Changes to an antibody Fv designed against ribosomal protein uS15

The target is small ribosomal subunit protein uS15 from Caulobacter vibrioides: MSITLERKAALIAEHARSTGDTGSAEVQVAILSERIANLTEHFKTHKKDNHSRRGLLKLVSQRRRLLDHLKKSDAARYQSLIEKLGLRR

The starting Fv, with heavy chain (HC) and light chain (LC) each numbered sequentially: VH: QVQLVQSGAEVKKPGASVKVSCKASGYTFTHYLLTWVRQAPGQGLEWMGWINQEYNRTNYAQRLQGRVTMTTDTSTSTAYMELRSLRSDDTAVYYCARGARNEYYILTYALDPWGQGTLVTVSS VL: DIQMTQSPSSLSASVGDRVTITCRASQSISYYLNWYQQKPGKAPKLLISAASNLQSGVPSRFSGSGSGTDFTLTISSLQPDDFATYYCQQGYLVTRTFGQGTKLEIK

Predicted starting complex, target first:
Amino acid sequence: MSITLERKAALIAEHARSTGDTGSAEVQVAILSERIANLTEHFKTHKKDNHSRRGLLKLVSQRRRLLDHLKKSDAARYQSLIEKLGLRR
Amino acid sequence: QVQLVQSGAEVKKPGASVKVSCKASGYTFTHYLLTWVRQAPGQGLEWMGWINQEYNRTNYAQRLQGRVTMTTDTSTSTAYMELRSLRSDDTAVYYCARGARNEYYILTYALDPWGQGTLVTVSS
Amino acid sequence: DIQMTQSPSSLSASVGDRVTITCRASQSISYYLNWYQQKPGKAPKLLISAASNLQSGVPSRFSGSGSGTDFTLTISSLQPDDFATYYCQQGYLVTRTFGQGTKLEIK
Repeated sequence: MSITLERKAALIAEHARSTGDTGSAEVQVAILSERIANLTEHFKTHKKDNHSRRGLLKLVSQRRRLLDHLKKSDAARYQSLIEKLGLRR
Repeated sequence: QVQLVQSGAEVKKPGASVKVSCKASGYTFTHYLLTWVRQAPGQGLEWMGWINQEYNRTNYAQRLQGRVTMTTDTSTSTAYMELRSLRSDDTAVYYCARGARNEYYILTYALDPWGQGTLVTVSS
Repeated sequence: DIQMTQSPSSLSASVGDRVTITCRASQSISYYLNWYQQKPGKAPKLLISAASNLQSGVPSRFSGSGSGTDFTLTISSLQPDDFATYYCQQGYLVTRTFGQGTKLEIK
């Protein structure tokens, strides 16, 4: 379950910390969150697709690791990001 | 309570500029995009652009590119929209609106709440 | 650019009627479609986000459905308070394109 190049560009544009930022925690978490959402919707109607289930778990773990790292290194950016994305703890 | 309160109505001549303010309260100003939308009399809603005030990044509607500037003052939680080289067809109610969020991860970019609107009249 | 086309442009209906308003996107926008109600002299009010998520305080007679390119707003039993103009809006790309609006009038 991939996102379109146009949608990815939109997520980058809105979450980039500076012009050309395609790799910050903010951008990566936004892209991961979109992919998680898409697989979650797929999962509601394709419950026996174990490949997609493993992919979802991988994405969730990847996002968790990025968020945990950001929280430790920059708590203010972490709070902003989880609020912006609706990922409140 | 989240509120967006806009500056008052303005009357301008063609060629002038207008700067509309939008003061936010009741939420962390830098954590949400602000969007500007206008509505000409009897017409529909027209998206003008948005600003990410945390990183000072903007995106403007193509037909307004070069004439519009969106800025913020984070110390007063206030957003500004300036439209230059005004024409009569810029007569409209100008709204600011906050990007709403669902509770998880989905960025629908819905707009909630909206400011009360600012009428800008451009007449010769 | 994504074009958002609403249908119909205007509609006359009676209290108690079931009303359906459609919104079509020029390309897929997945479920990133929002619906607004606007009454004369007032700012728009968000009704539905993400195609089908009813906002707090919005009566349950309002519902939304669809994904991809075709979306529907339905009012199951029209009330006097529902006479307004309705707008769809895509939040899929960097732009926030609105449909042209559907004016719902009392018959």

Every structure and binding outcome here comes from computation, and none has been measured.

Round 1 combines HC Arg57Trp and LC Tyr92Trp, and predicted binding is weaker. In the parent, here the starting design, HC Arg57 in CDR-H2 hydrogen-bonds to the backbone of target Ala13 and rests against Ala16. LC Tyr92 in CDR-L3 hydrogen-bonds to target Thr4, lies against Arg7 and binds that arginine through its own backbone. The variant cannot be placed reliably on the target, so the new contacts are unknown and neither change can be singled out.

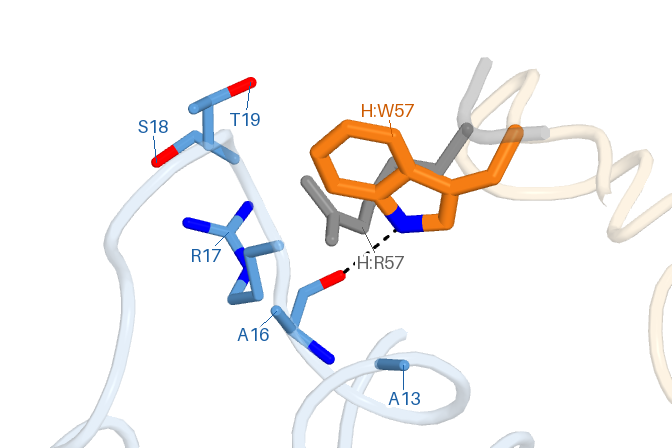
HC Arg57Trp near target Ala13 and Ala16 to Thr19, with the old side chain gray, the new one orange and the target blue. These views use one predicted model apiece and draw its polar contacts as dashes; only those that persist from model to model count as bonds in the text.

In round 2, HC Tyr32Lys and HC Arg57Tyr leave predicted affinity about the same. HC position 32, in CDR-H1, only grazes target Glu83 as tyrosine, and Glu83 and Lys84 as lysine. HC Tyr57 hydrogen-bonds to the backbone of target Ala13 and Ala16 and lies against both, apparently standing in for arginine. The parent is retained.

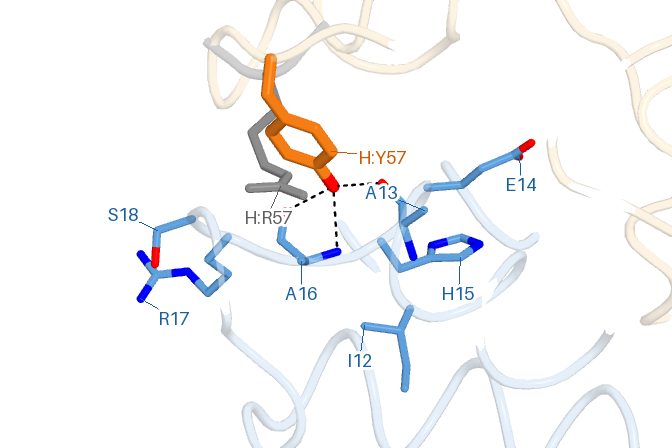
HC Arg57Tyr beside target residues Ile12 to Ser18.

Round 3 tests HC Arg57Asn alone, with no appreciable change in predicted binding. Asparagine gives up the packing against target Ala16 but hydrogen-bonds to the backbone of both Ala13 and Ala16. A neutral polar group can serve these backbone atoms, which suggests that the charge is dispensable.

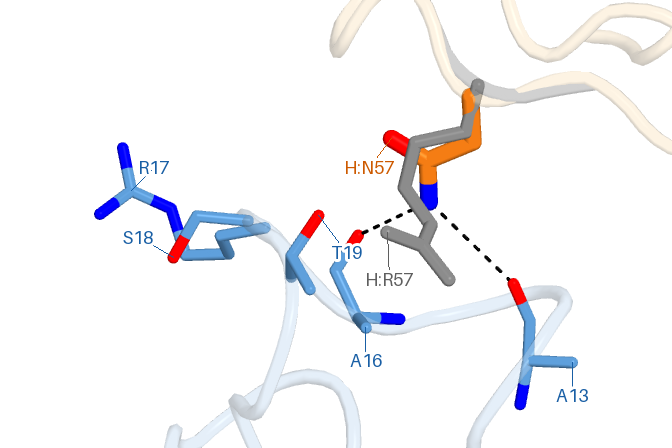
HC Arg57Asn near target Ala13, Ala16 and Ser18.

HC Leu107Val, in round 4, is also predicted to be neutral. The smaller aliphatic side chain in CDR-H3 still meets hydrophobic target Leu85, and its backbone gains a hydrogen bond to Arg7. Elsewhere, HC Arg57 loses its bond to target Ala13. The parent stays.

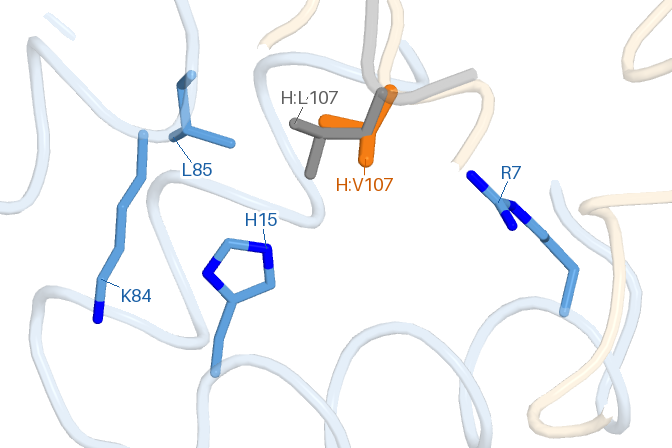
HC Leu107Val with target Arg7, His15, Lys84 and Leu85.

Round 5 pairs HC Tyr105Trp with LC Tyr92Asp and gives a predicted loss. The parent's HC Tyr105, in CDR-H3, rests on target Ala37, while LC Tyr92 holds Thr4 and Arg7. No dependable arrangement of the complex emerges. As in round 1, LC Tyr92 is replaced, though the accompanying change may also contribute.

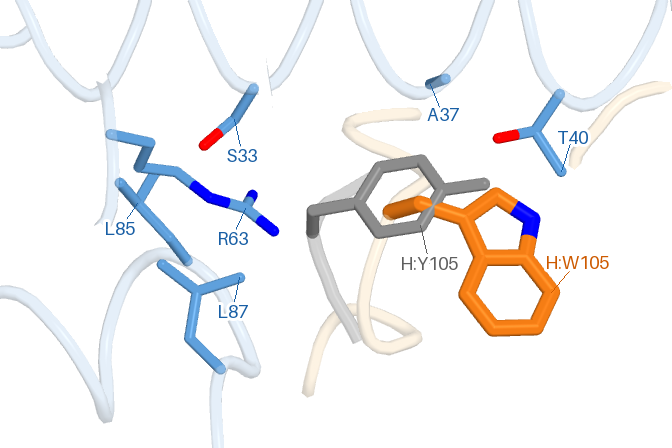
HC Tyr105Trp near target Ser33, Ala37, Thr40 and Leu87.

Round 6 introduces LC Tyr31Arg in CDR-L1, and predicted affinity is much higher. Both side chains lie against target Glu41. A positive charge plausibly suits this acidic neighbor, although no salt bridge is seen. Farther away, HC Tyr55 gains packing on target Glu26, and HC Arg57 trades its Ala13 bond for contacts with Ser18 and Thr19. The local contacts alone do not explain so large a gain. This variant becomes the parent.

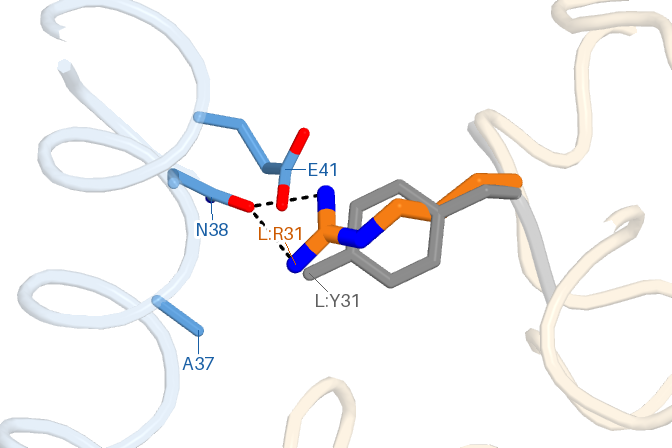
LC Tyr31Arg with target Ala37, Asn38 and Glu41.

In round 7, HC Asn52Tyr and HC Tyr109Asn are predicted to destabilize the complex greatly. HC position 52 abandons a hydrogen bond to the backbone of target Glu14 to bind and lie against Lys84, while nearby HC Glu54 loses its salt bridge to that lysine. HC Asn109 still hydrogen-bonds to target Glu14 but lacks the tyrosine's packing there and its bond to His15. Either the displaced ion pair or the missing ring could account for the loss.

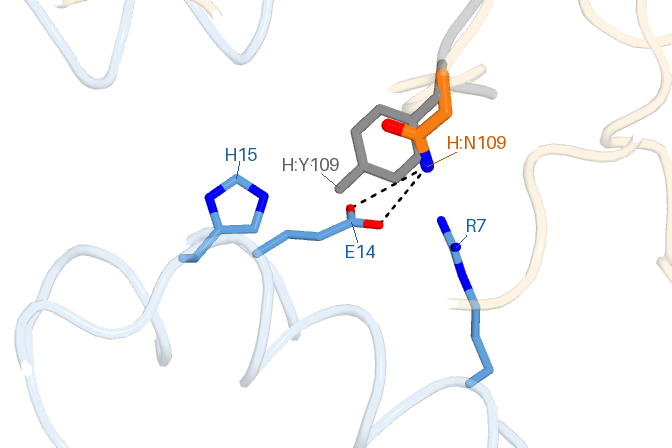
HC Tyr109Asn with target Arg7, Glu14 and His15.

Round 8, HC Tyr105Leu, leaves predicted binding essentially unchanged. In this parent the tyrosine only brushes target Glu41, and leucine just reaches Ser33 and Ala37. So loose a contact probably has little to lose, and the change is not adopted.

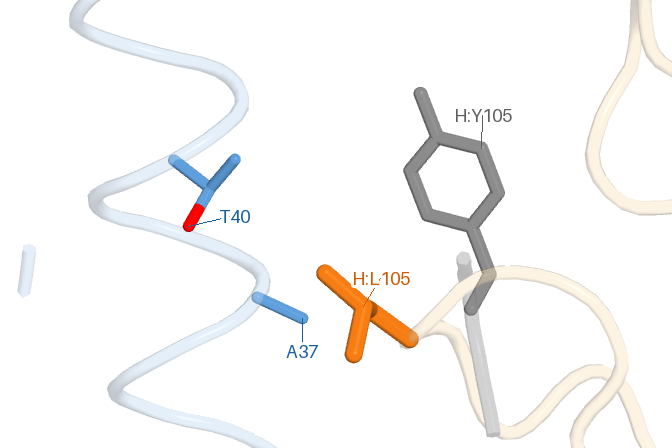
HC Tyr105Leu near target Ala37 and Thr40, with the old binder superimposed on the new pose.

Round 9 makes HC Thr30Arg, and the result is a large predicted loss. The backbone of HC Thr30, in CDR-H1, hydrogen-bonds to target Lys84, whereas the arginine variant scarcely reaches it. HC Tyr32 also loses a hydrogen bond to target Glu83, and HC Tyr55 its packing on Glu26. The cost may lie in unsettling the contacts this loop makes in the present parent.

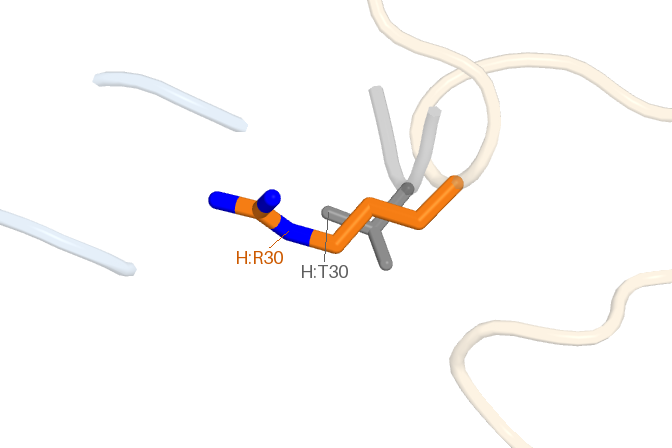
HC Thr30Arg, with no target residue close enough to be drawn.

With HC Thr30His and LC Gly91Trp in round 10, predicted affinity is lower. LC Trp91 keeps the glycine's backbone bond to target Arg7 and adds packing against it. HC His30, however, makes no lasting contact, so the bond to target Lys84 is gone. HC Tyr32 leaves target Glu83 and HC Tyr55 loses its bond to Glu26. New contacts from HC His31 to target Ser80 and Lys84 apparently do not compensate.

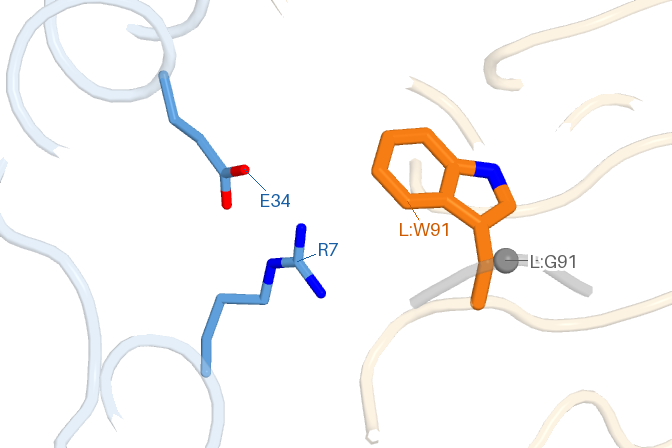
LC Gly91Trp with target Arg7 and Glu34.

Round 11 combines HC Thr30Phe and HC Arg57Val, and predicted binding is much weaker. Once more the backbone bond from HC position 30 to target Lys84 disappears, along with the hold of HC Tyr32 on Glu83. HC Val57 still touches target Ser18, but its nonpolar side chain cannot replace the arginine's hydrogen bonds to Ala16 and Thr19. Both changes remove polar contacts, and their shares cannot be separated.

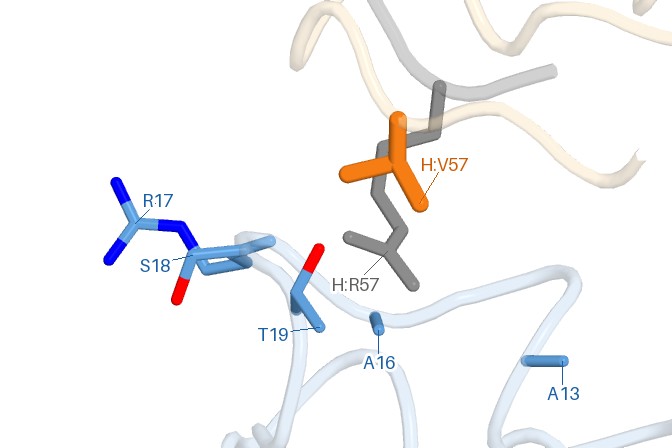
HC Arg57Val near target Ala13 and Ala16 to Thr19.

In round 12, HC Arg101Tyr and LC Val94Ile bring a predicted loss. HC Arg101 has no persistent contact in this parent, while tyrosine settles against target Lys84. LC Ile94 extends the valine's contact with target Ala10 to Ala13. This added packing does not explain the outcome, though HC Tyr55 does lose its packing on target Glu26.

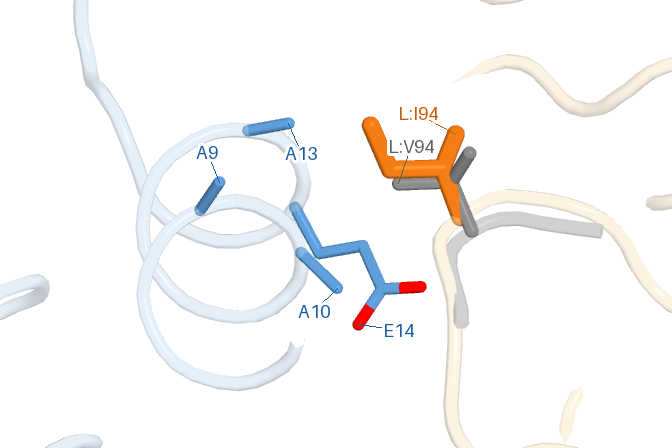
LC Val94Ile with target Ala9, Ala10, Ala13 and Glu14.

Round 13 tests LC Tyr92Asp alone, and predicted affinity is far lower. The parent's tyrosine contacts target Thr4 and Arg7, but the variant has no reliable bound structure. Aspartate might seem a natural partner for arginine, yet it lacks both the ring and the reach of tyrosine. Given the tryptophan variant in round 1, the site seems to favor tyrosine's particular shape and hydroxyl over charge or aromatic bulk.

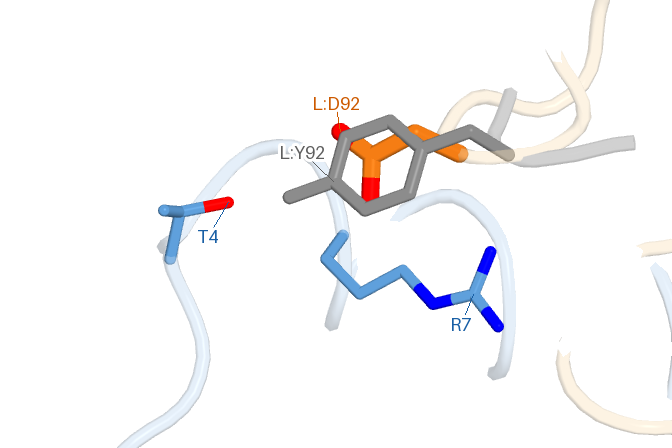
LC Tyr92Asp with target Thr4 and Arg7.

HC Glu103Asp and LC Gln27Leu, in round 14, make little difference to predicted binding. HC position 103 goes from no regular contact to a glancing one with target Arg89. LC Leu27 gives up the glutamine's hydrogen bond to target Glu6, which suggests that this bond contributes little. The parent stands.

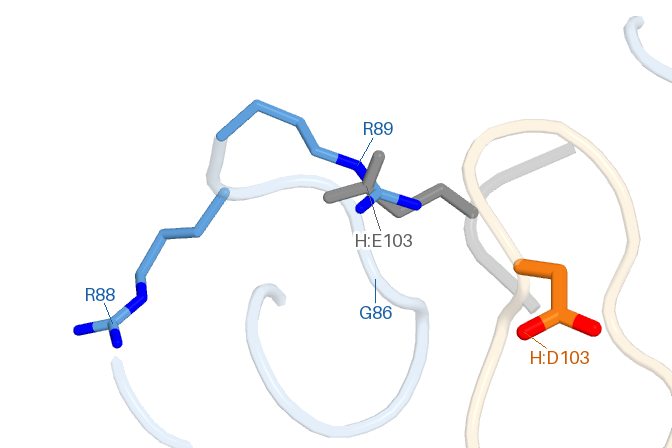
HC Glu103Asp near target Gly86, Arg88 and Arg89.

Round 15 joins HC Leu107Tyr with LC Arg31His and is predicted to destabilize the complex. HC position 107 keeps its backbone bond to target Arg7, but its packing moves from Leu11 and Glu34 to His15 and Leu85. LC His31, shorter and mostly uncharged, leaves target Glu41 and only skims Asn38. The loss fits the value of arginine seen in round 6, although the larger HC residue may contribute.

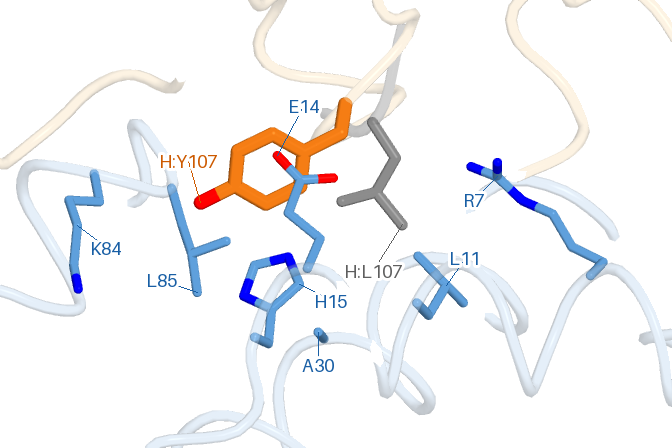
HC Leu107Tyr among target Arg7, Leu11, His15 and Leu85.

Round 16 combines HC Asn52Asp and HC Gly99Lys, for a predicted gain. HC Asp52 exchanges the asparagine's bond to the backbone of target Glu14 for a salt bridge with Lys84. Unlike in round 7, HC Glu54 keeps its own bridge, so the target lysine sits between acidic partners. HC Lys99 reaches the backbone of target Lys84, where glycine made no lasting contact, and HC Asn102 now binds there too. These gains seem to outweigh losses that include HC Tyr109's bond to target Glu14 and LC Arg31's packing on Glu41. Neither change is isolated, and both enter the new parent.

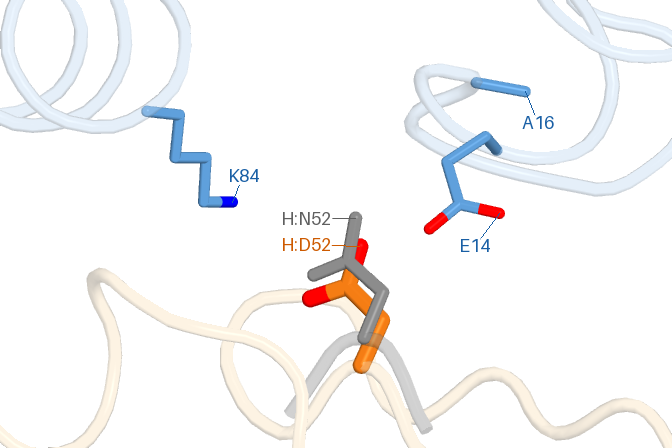
HC Asn52Asp with target Glu14, Ala16 and Lys84.

Round 17 returns to HC Thr30Arg, and predicted affinity holds roughly level. HC Thr30 now only skirts target Ser80 and Lys84, as does arginine, which also brushes Ala76. HC His31 loses a bond to target Glu83. The contrast with round 9 probably reflects the parent, which no longer has a backbone bond at HC position 30 to lose. The change is not kept.

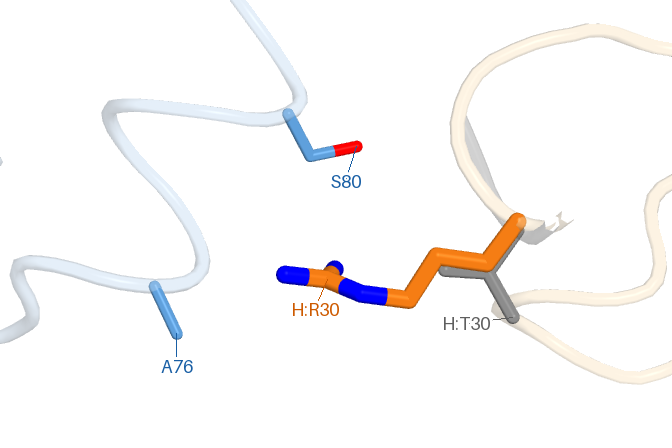
HC Thr30Arg near target Ala76 and Ser80.

In round 18, HC Arg101Pro and LC Gly91Gln yield neither a predicted gain nor a loss. Proline removes a positive charge close to target Arg88 and makes no lasting contact, while LC Gln91 preserves the backbone bond to Arg7. New bonds to target Leu85 and Glu41 appear to be offset by lost HC contacts with Glu14 and Arg7. The parent is retained.

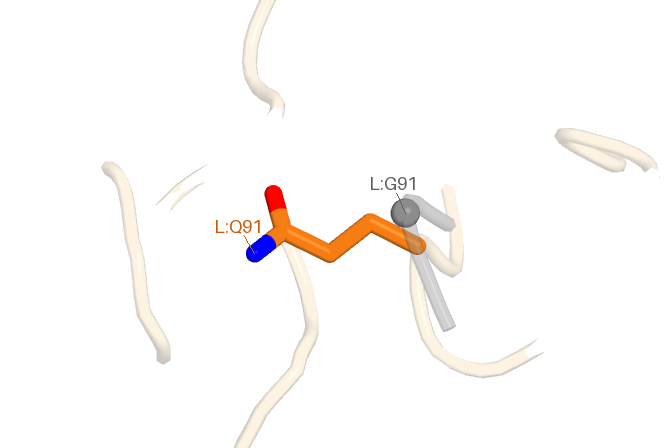
LC Gly91Gln, with no target residue near enough to be shown.

The best design is the round 16 variant, which carries LC Tyr31Arg, HC Asn52Asp and HC Gly99Lys. Its interface is modelled with confidence, and its predicted binding is much stronger than that of the starting design.

Its sequence is: VH: QVQLVQSGAEVKKPGASVKVSCKASGYTFTHYLLTWVRQAPGQGLEWMGWIDQEYNRTNYAQRLQGRVTMTTDTSTSTAYMELRSLRSDDTAVYYCARKARNEYYILTYALDPWGQGTLVTVSS VL: DIQMTQSPSSLSASVGDRVTITCRASQSISRYLNWYQQKPGKAPKLLISAASNLQSGVPSRFSGSGSGTDFTLTISSLQPDDFATYYCQQGYLVTRTFGQGTKLEIK

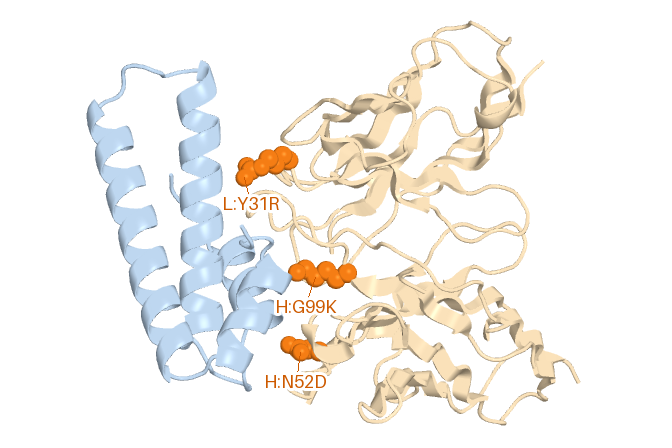
The final complex, with the target pale blue, the binder pale orange and side chains that differ from the start as orange spheres.

The predictions favor tyrosine at LC 92 against target Thr4 and Arg7, and arginine at LC 31 by target Asn38 and Glu41. Around target Lys84 they favor acidic residues at HC 52 and 54, together with lysine at HC 99 to bind its backbone. HC 57 appears to need a polar side chain for the target backbone from Ala13 to Ala16, and HC 107 suits an aliphatic one near target Leu85. The final model also surrounds target Glu14 with HC Leu33, HC Trp50, HC Tyr109 and a salt bridge from LC Arg96, and holds target Glu83 with HC His31 and HC Tyr32.

The predictions argue against replacing LC Tyr92, or altering HC 30 while its backbone binds target Lys84. Less certainly, since these changes came in pairs, they discourage tyrosine at HC 52 or 107, valine at HC 57 and removal of the ring at HC 109. Across these variants, complementary charge accompanies the predicted gains, while added aromatic bulk brings none.